The target was the YokE-like PH domain-containing protein from Paracholeplasma.

Target sequence: MKFEEQLKQDGFVDERNLWVTAVIKNNAGVWFGAIGAGIASISKTRLISIKGTTVYILKPEKKVLKQVIQFELHELKKFQVKNAFFGIEYSLKIETIDFKEAYNINARKKVLKEMATIINNK

Starting nanobody, numbered sequentially along the chain: EVQLVESGGGLVQAGGFLRLSCELRGSTFEGYFMAWFRQAPGKEREFVAGMRYRAYYAEFVKGRFTISRDNAKSTVYLQMSSLKPEDTAIYFCARPGGRYVSLLAEDMEYWGRGTQVTVSS

Every structure and outcome here came from computational prediction, and none was measured in an assay.

The first mutant was Tyr56→Val in CDR2, where the tyrosine lay against the target's Ile69 and hydrogen-bonded to its Asp98. Set against the starting design, it was predicted to be a far weaker binder. No reliable pose emerged; valine probably lacked both the reach and the hydroxyl for those contacts.

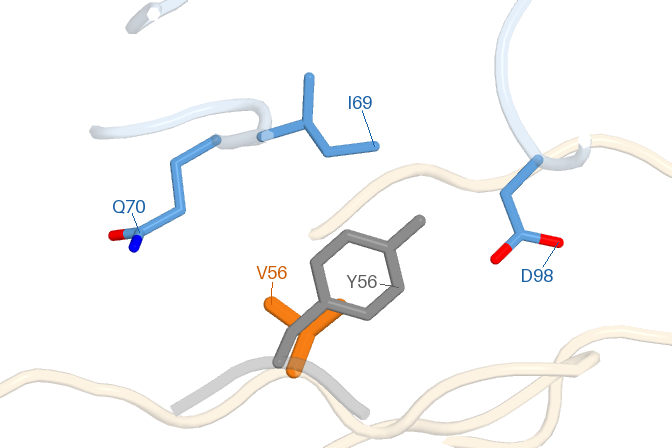
Tyr56→Val near target Ile69 and Asp98, with the old side chain gray, the new one orange and the target blue. In every panel, a dashed line is a polar contact in that particular model; a bond that most other predictions lack is treated as absent in the text.

Ser102→Asp and Glu106→Ser came together in CDR3. Ser102 only grazed target Val68, while Glu106 formed salt bridges with target Lys59 and Lys66, close to the like-charged Glu61. Predicted binding went down relative to the running best. Asp102 still grazed Val68, and Ser106 merely brushed Glu61. The lost bridges were a plausible cause, though neither mutation was tested alone.

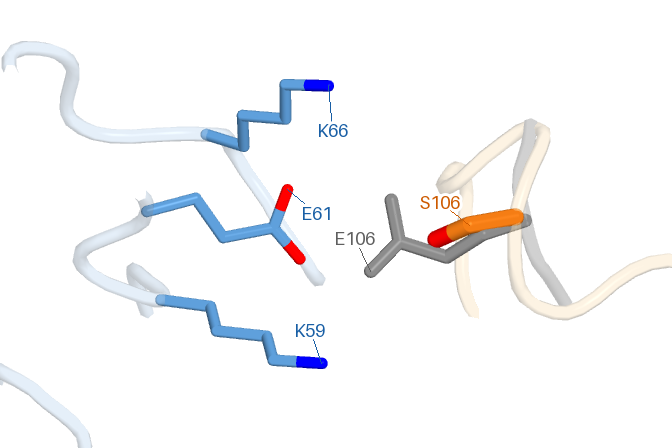
Glu106→Ser beside target Lys59, Glu61 and Lys66.

Glu106→Trp put a large aromatic at that same lysine-facing position. Benchmarked against the running best, it ranked far lower for predicted binding. The complex could not be modelled with confidence, which fitted a preference for a carboxylate beside the two lysines.

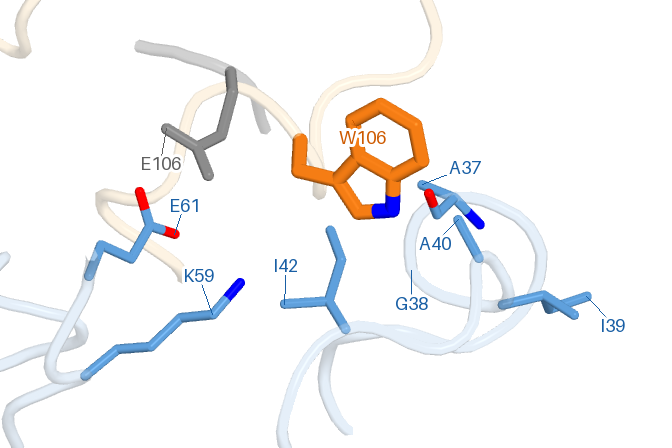
Glu106→Trp near target Ile39, Lys59 and Glu61.

Tyr56→Asp replaced the ring lying on target Ile69 and Asp98 with a short acid. In the running best, it shifted modelled binding very unfavorably. There was no trustworthy pose, but I would suspect lost packing and repulsion from Asp98.

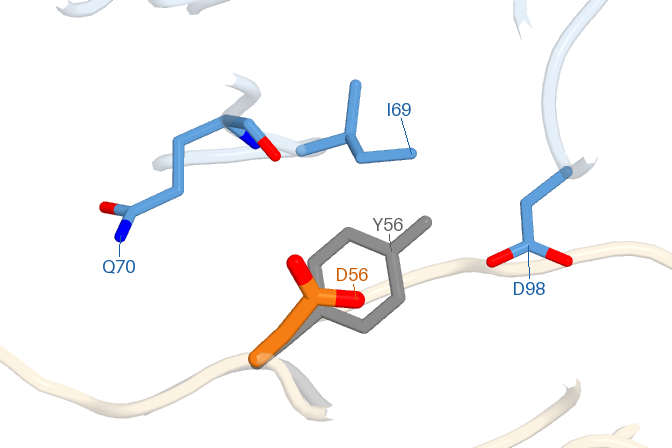
Tyr56→Asp, laid onto the earlier pose, near target Ile69 and Asp98.

Arg54→Lys in CDR2 was paired with Leu104→Trp in CDR3. The arginine formed a salt bridge with target Glu75, and the leucine rested on target Lys66 and Val68. With both mutations, the binder was expected to bind much less tightly. Its placement was uncertain, and either lysine's shorter reach or tryptophan's bulk could have been responsible.

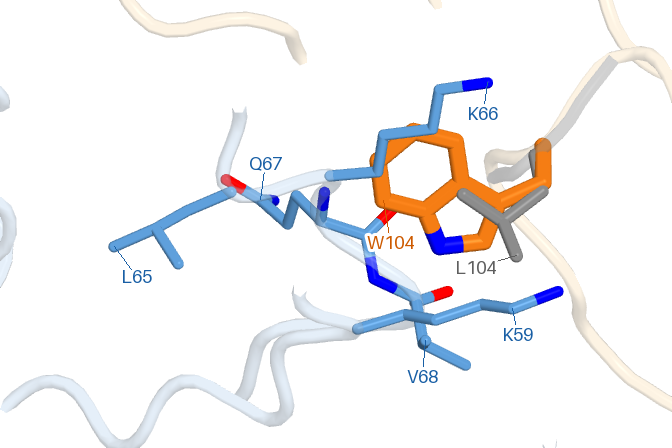
Leu104→Trp, laid onto the earlier pose, near target Lys59, Lys66 and Val68.

Tyr53→Glu and Glu59→Gln both lay in CDR2. Tyr53 leaned on target Ile97 and Asp98, with a backbone hydrogen bond to the latter; Glu59 had no steady partner. The mutant was predicted to be roughly equivalent to the running best and was not kept. Glu53 preserved those contacts, and Gln59 just brushed the target's own Tyr56. Position 53 apparently relied mostly on its main chain.

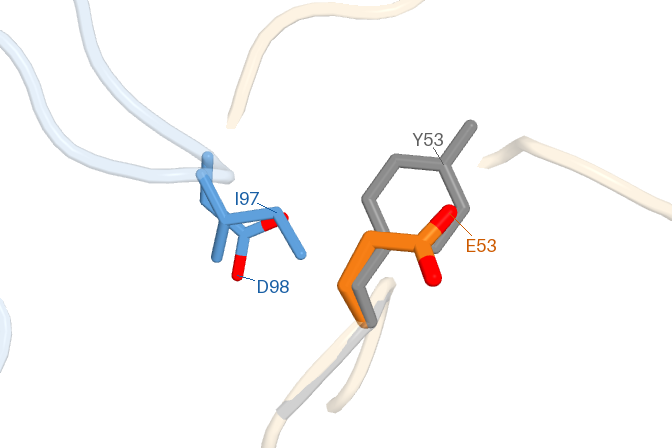
Tyr53→Glu against target Ile97 and Asp98.

Arg54→Phe with Tyr56→Lys changed both the binder's bridge to target Glu75 and its ring on Ile69 and Asp98. Computed binding fell against the running best. The pose shifted: Phe54 settled on target His74, Glu75 and Ile97, while Lys56 took over the Glu75 bridge and bonded to the Gln70 backbone. These contacts seemingly did not replace the original arrangement.

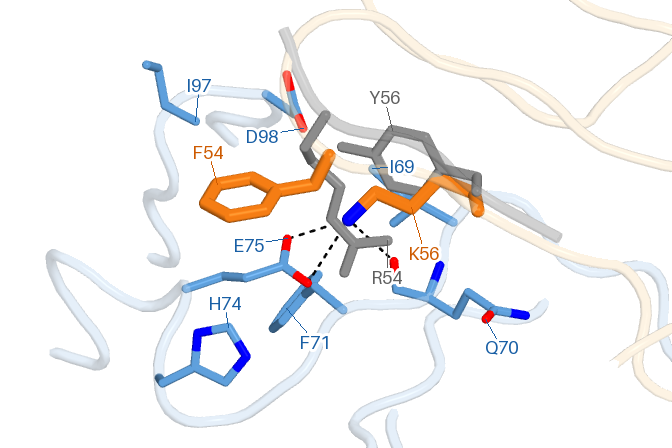
Tyr56→Lys and Arg54→Phe near target Gln70, His74, Glu75 and Ile97.

Tyr56→Arg and Val101→Leu, the latter in CDR3, altered two residues that shared target Ile69 and Asp98. The mutant ranked below the running best for predicted binding. The pose moved again, with Leu101 keeping valine's partners and Arg56 bridging to target Glu75 and Asp98. Extra salt bridges were not enough, perhaps because the site suited a flat ring better.

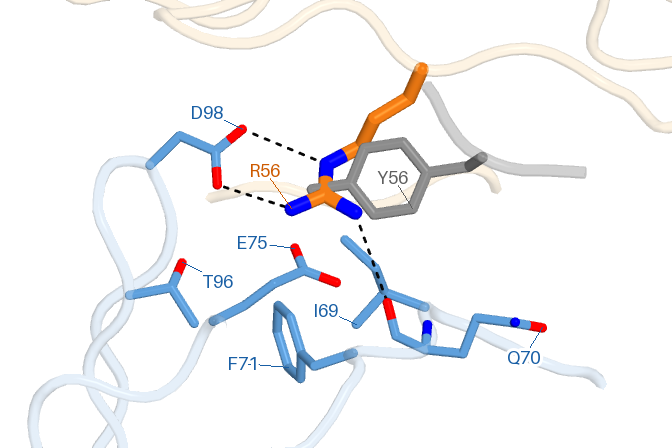
Tyr56→Arg among target Ile69, Gln70, Glu75 and Asp98.

Leu103→Asp changed a CDR3 residue that lay on target Val68 and shared a main-chain hydrogen bond with it. The predicted shift in binding was strongly unfavorable. No dependable pose was found; a short carboxylate may have been costly to bury against this strand.

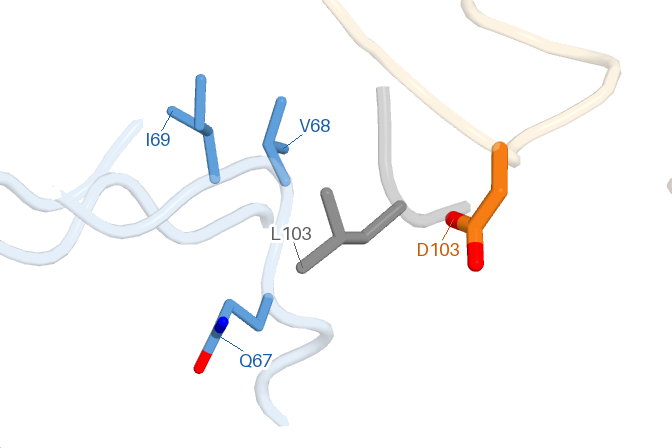
Leu103→Asp beside target Gln67, Val68 and Ile69.

Leu103→Ser put a small hydroxyl at the same Val68 contact. With it, the binder was expected to bind more tightly, and this became the running best. Ser103 kept the main-chain bond and added hydrogen bonds to the backbone of target Gln67 and Val68, while binder Arg54 gained a backbone bond to target Asp98. A neutral donor probably suited the exposed strand edge.

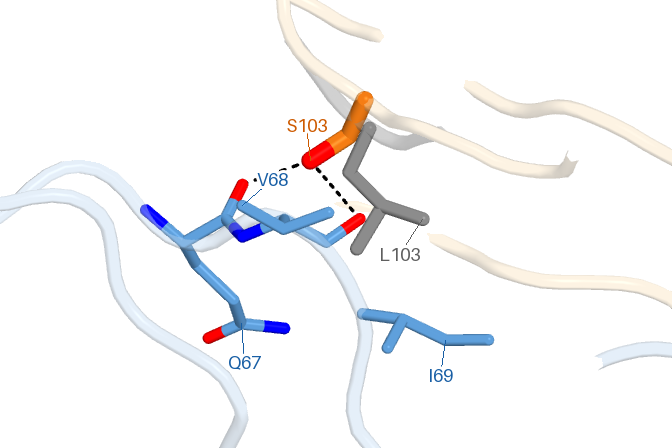
Leu103→Ser beside target Gln67, Val68 and Ile69.

Ser102→Phe enlarged the neighboring residue, which scarcely reached target Val68. Against the running best, this was predicted to be a much weaker binder. It gave no convincing pose, and so slight an original contact did not explain the loss; the ring may have disturbed the loop.

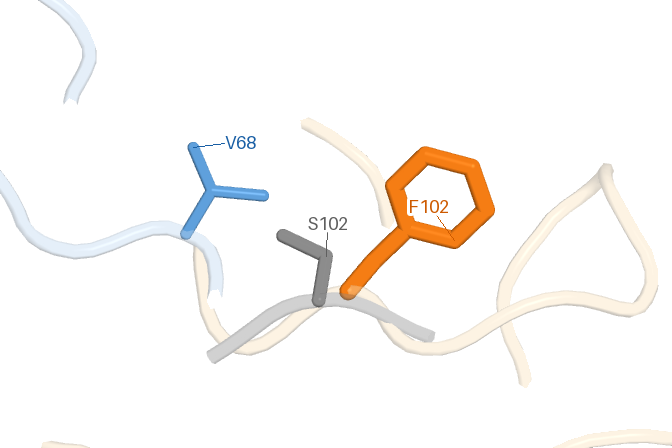
Ser102→Phe near target Val68.

Tyr53→Arg and Ser103→Phe changed the binder's contact with target Ile97 and Asp98 and its hydroxyl bonded to the Gln67–Val68 backbone. Predicted binding rose, and both were carried forward. Arg53 added a bond to the Ile97 backbone, while Phe103 spread across target Gln67 through Gln70 and retained the main-chain bond. Broader packing may have helped, but the gain belonged to the pair.

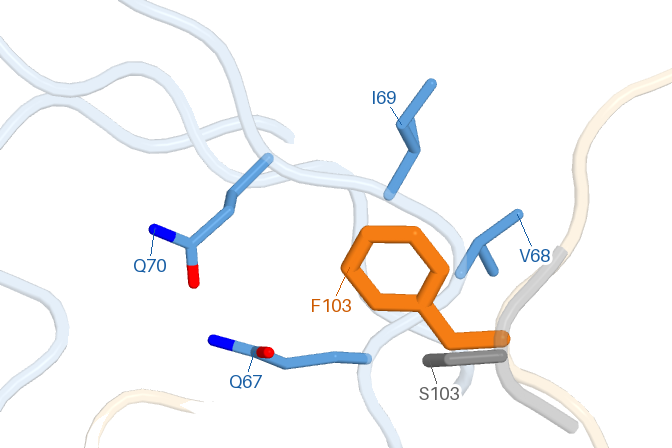
Ser103→Phe along target Gln67, Val68, Ile69 and Gln70.

Tyr56→Ala and Phe103→Leu removed the ring on target Ile69 and Asp98 and the one along Gln67 through Gln70. The mutant ranked far below the running best for predicted binding. It had no credible pose. Leucine had been tolerated at 103 originally, so I suspected position 56, although the effects were not separated.

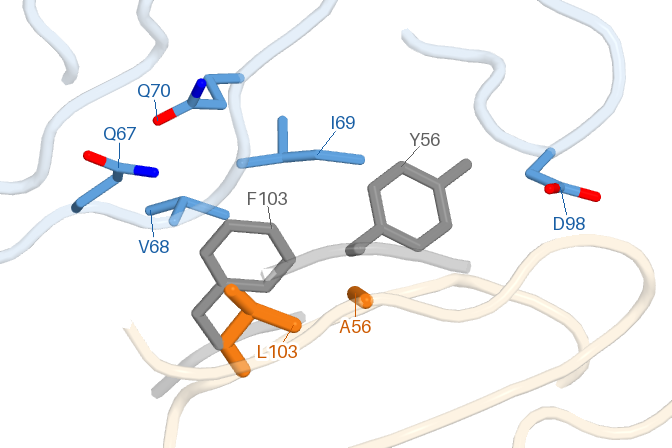
Phe103→Leu and Tyr56→Ala near target Gln67 through Gln70 and Asp98.

Arg53→His replaced the residue bonded to target Ile97 and Asp98. It left modelled binding about where it was, and arginine stayed. Histidine kept those contacts and added a hydrogen bond to Asp98, which apparently contributed little.

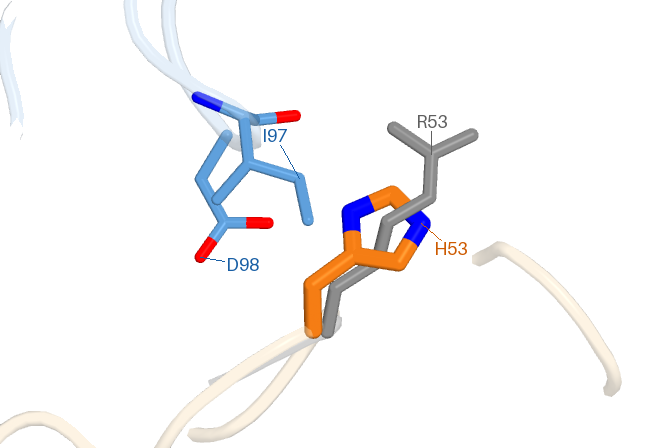
Arg53→His against target Ile97 and Asp98.

Arg53→Leu put a hydrophobic side chain against the same two target residues. The binder was expected to bind about as tightly, so the running best stood. Leucine lost the bond to Ile97 but kept the packing and the backbone bond to Asp98, again suggesting that side-chain identity mattered little here.

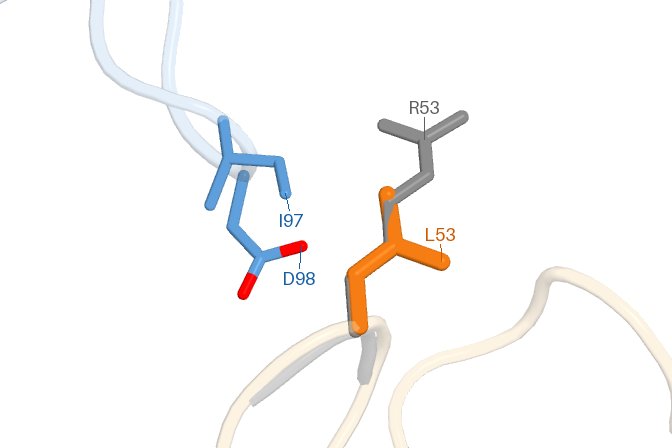
Arg53→Leu against target Ile97 and Asp98.

Phe103→Glu exchanged the ring covering target Gln67 through Gln70 for an acid. Set against the running best, it was a far weaker binder in the prediction. Glu103 hydrogen-bonded to Gln67 and held on to Val68 and Ile69, but the Gln70 contact went, as did binder Arg53's packing on target Asp98. The polar bond probably failed to repay the lost packing in this setting.

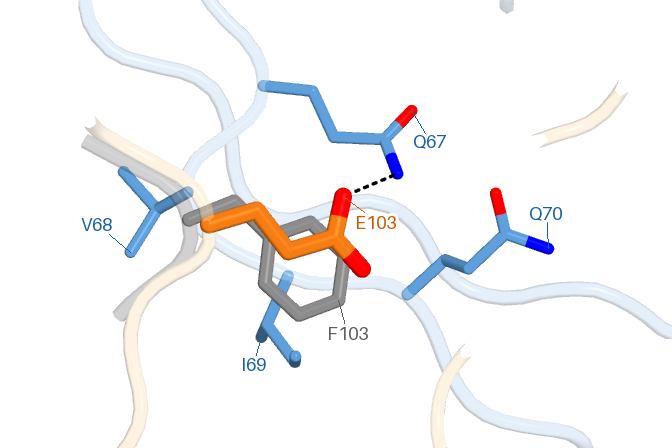
Phe103→Glu beside target Gln67, Val68, Ile69 and Gln70.

Tyr100→Asn was then combined with Phe103→Glu. Tyr100, in CDR3, had no steady target contact, while Phe103 lay along the target strand as before. Computed binding went up, making this the running best. Asn100 rested on target Phe99 and bonded to the Lys100 backbone, and Glu103 made the same contacts as in the single mutant. Binder Arg52 and Arg54 also reached target Ile97, and Tyr56 reached target Phe71. Since Glu103 alone had fared badly, Asn100 made the difference, perhaps by letting both loops seat more closely. It was never tested alongside Phe103.

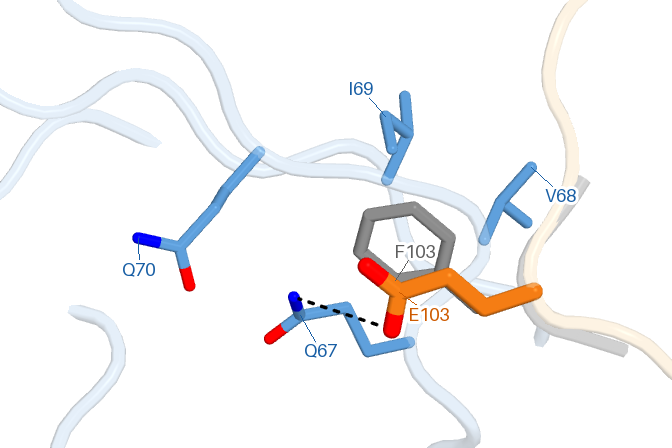
Phe103→Glu with target Gln67, Val68, Ile69 and Gln70.

Arg53→Ile and Leu104→Phe changed the residue on target Ile97 and Asp98 and the one now lying on Lys59, Lys66 and Val68. The mutant ranked lower than the running best for predicted binding. Ile53 kept its contacts and Phe104 additionally reached target Glu61, but binder Glu106 lost its bridge to target Lys66, which paired with binder Glu44 instead. Binder Tyr56 and Glu103 also lost some packing. Given the tolerance at 53, crowding by Phe104 was my guess, though it was not isolated.

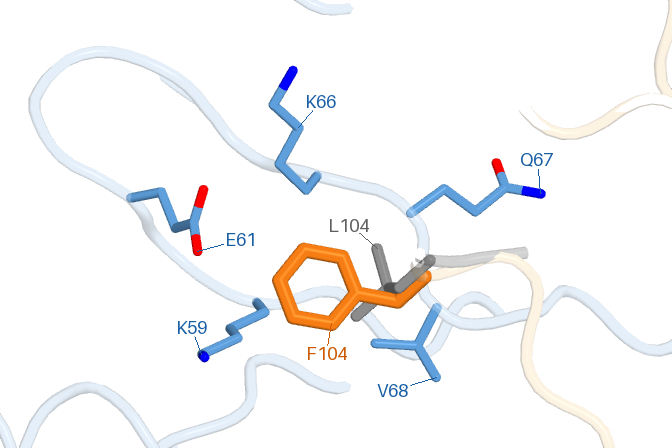
Leu104→Phe among target Lys59, Glu61, Lys66 and Val68.

The best design overall carried Tyr53→Arg, Tyr100→Asn and Leu103→Glu. It had a confidently modelled interface and was predicted to bind far better than the start.

Final sequence: EVQLVESGGGLVQAGGFLRLSCELRGSTFEGYFMAWFRQAPGKEREFVAGMRRRAYYAEFVKGRFTISRDNAKSTVYLQMSSLKPEDTAIYFCARPGGRNVSELAEDMEYWGRGTQVTVSS

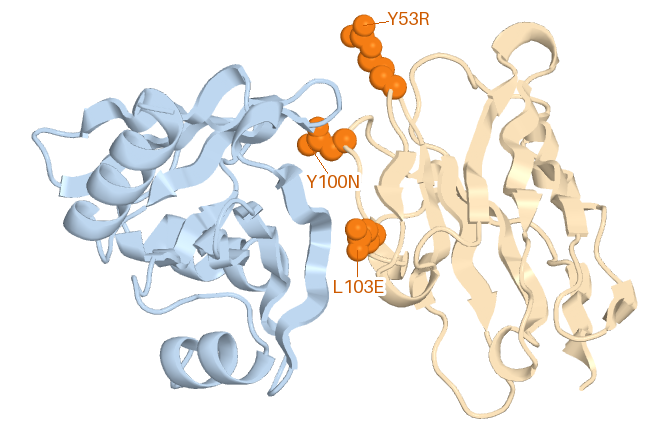
The final complex, with the target pale blue, the binder pale orange and the side chains that differ from the start as orange spheres.

The predictions favored a binder that held both the target's Val68–Ile69 strand and its Ile97–Asp98 loop. In CDR2, that meant Tyr56 on target Ile69, Phe71 and Asp98, flanked by Arg52 and Arg54 bridging to Asp98 and Glu75. Every mutant lacking Tyr56 fared worse, whereas position 53 accepted varied side chains while keeping its backbone bond.

In CDR3, they favored a small polar Asn100 against target Phe99 and Lys100, with Val101 packed on Ile69 and Phe71. Position 103 kept its main-chain bond to target Val68 in every confident pose, but its side chain depended on context: serine helped, phenylalanine worked alongside Arg53, and glutamate was favored only with Asn100. Leu104 and an acidic residue at 106 suited the patch around target Lys59 and Lys66. The changes to avoid were aspartate at 103, aromatic bulk at 102 or 106 and, on evidence from paired mutations only, enlarging Leu104 or replacing Arg54.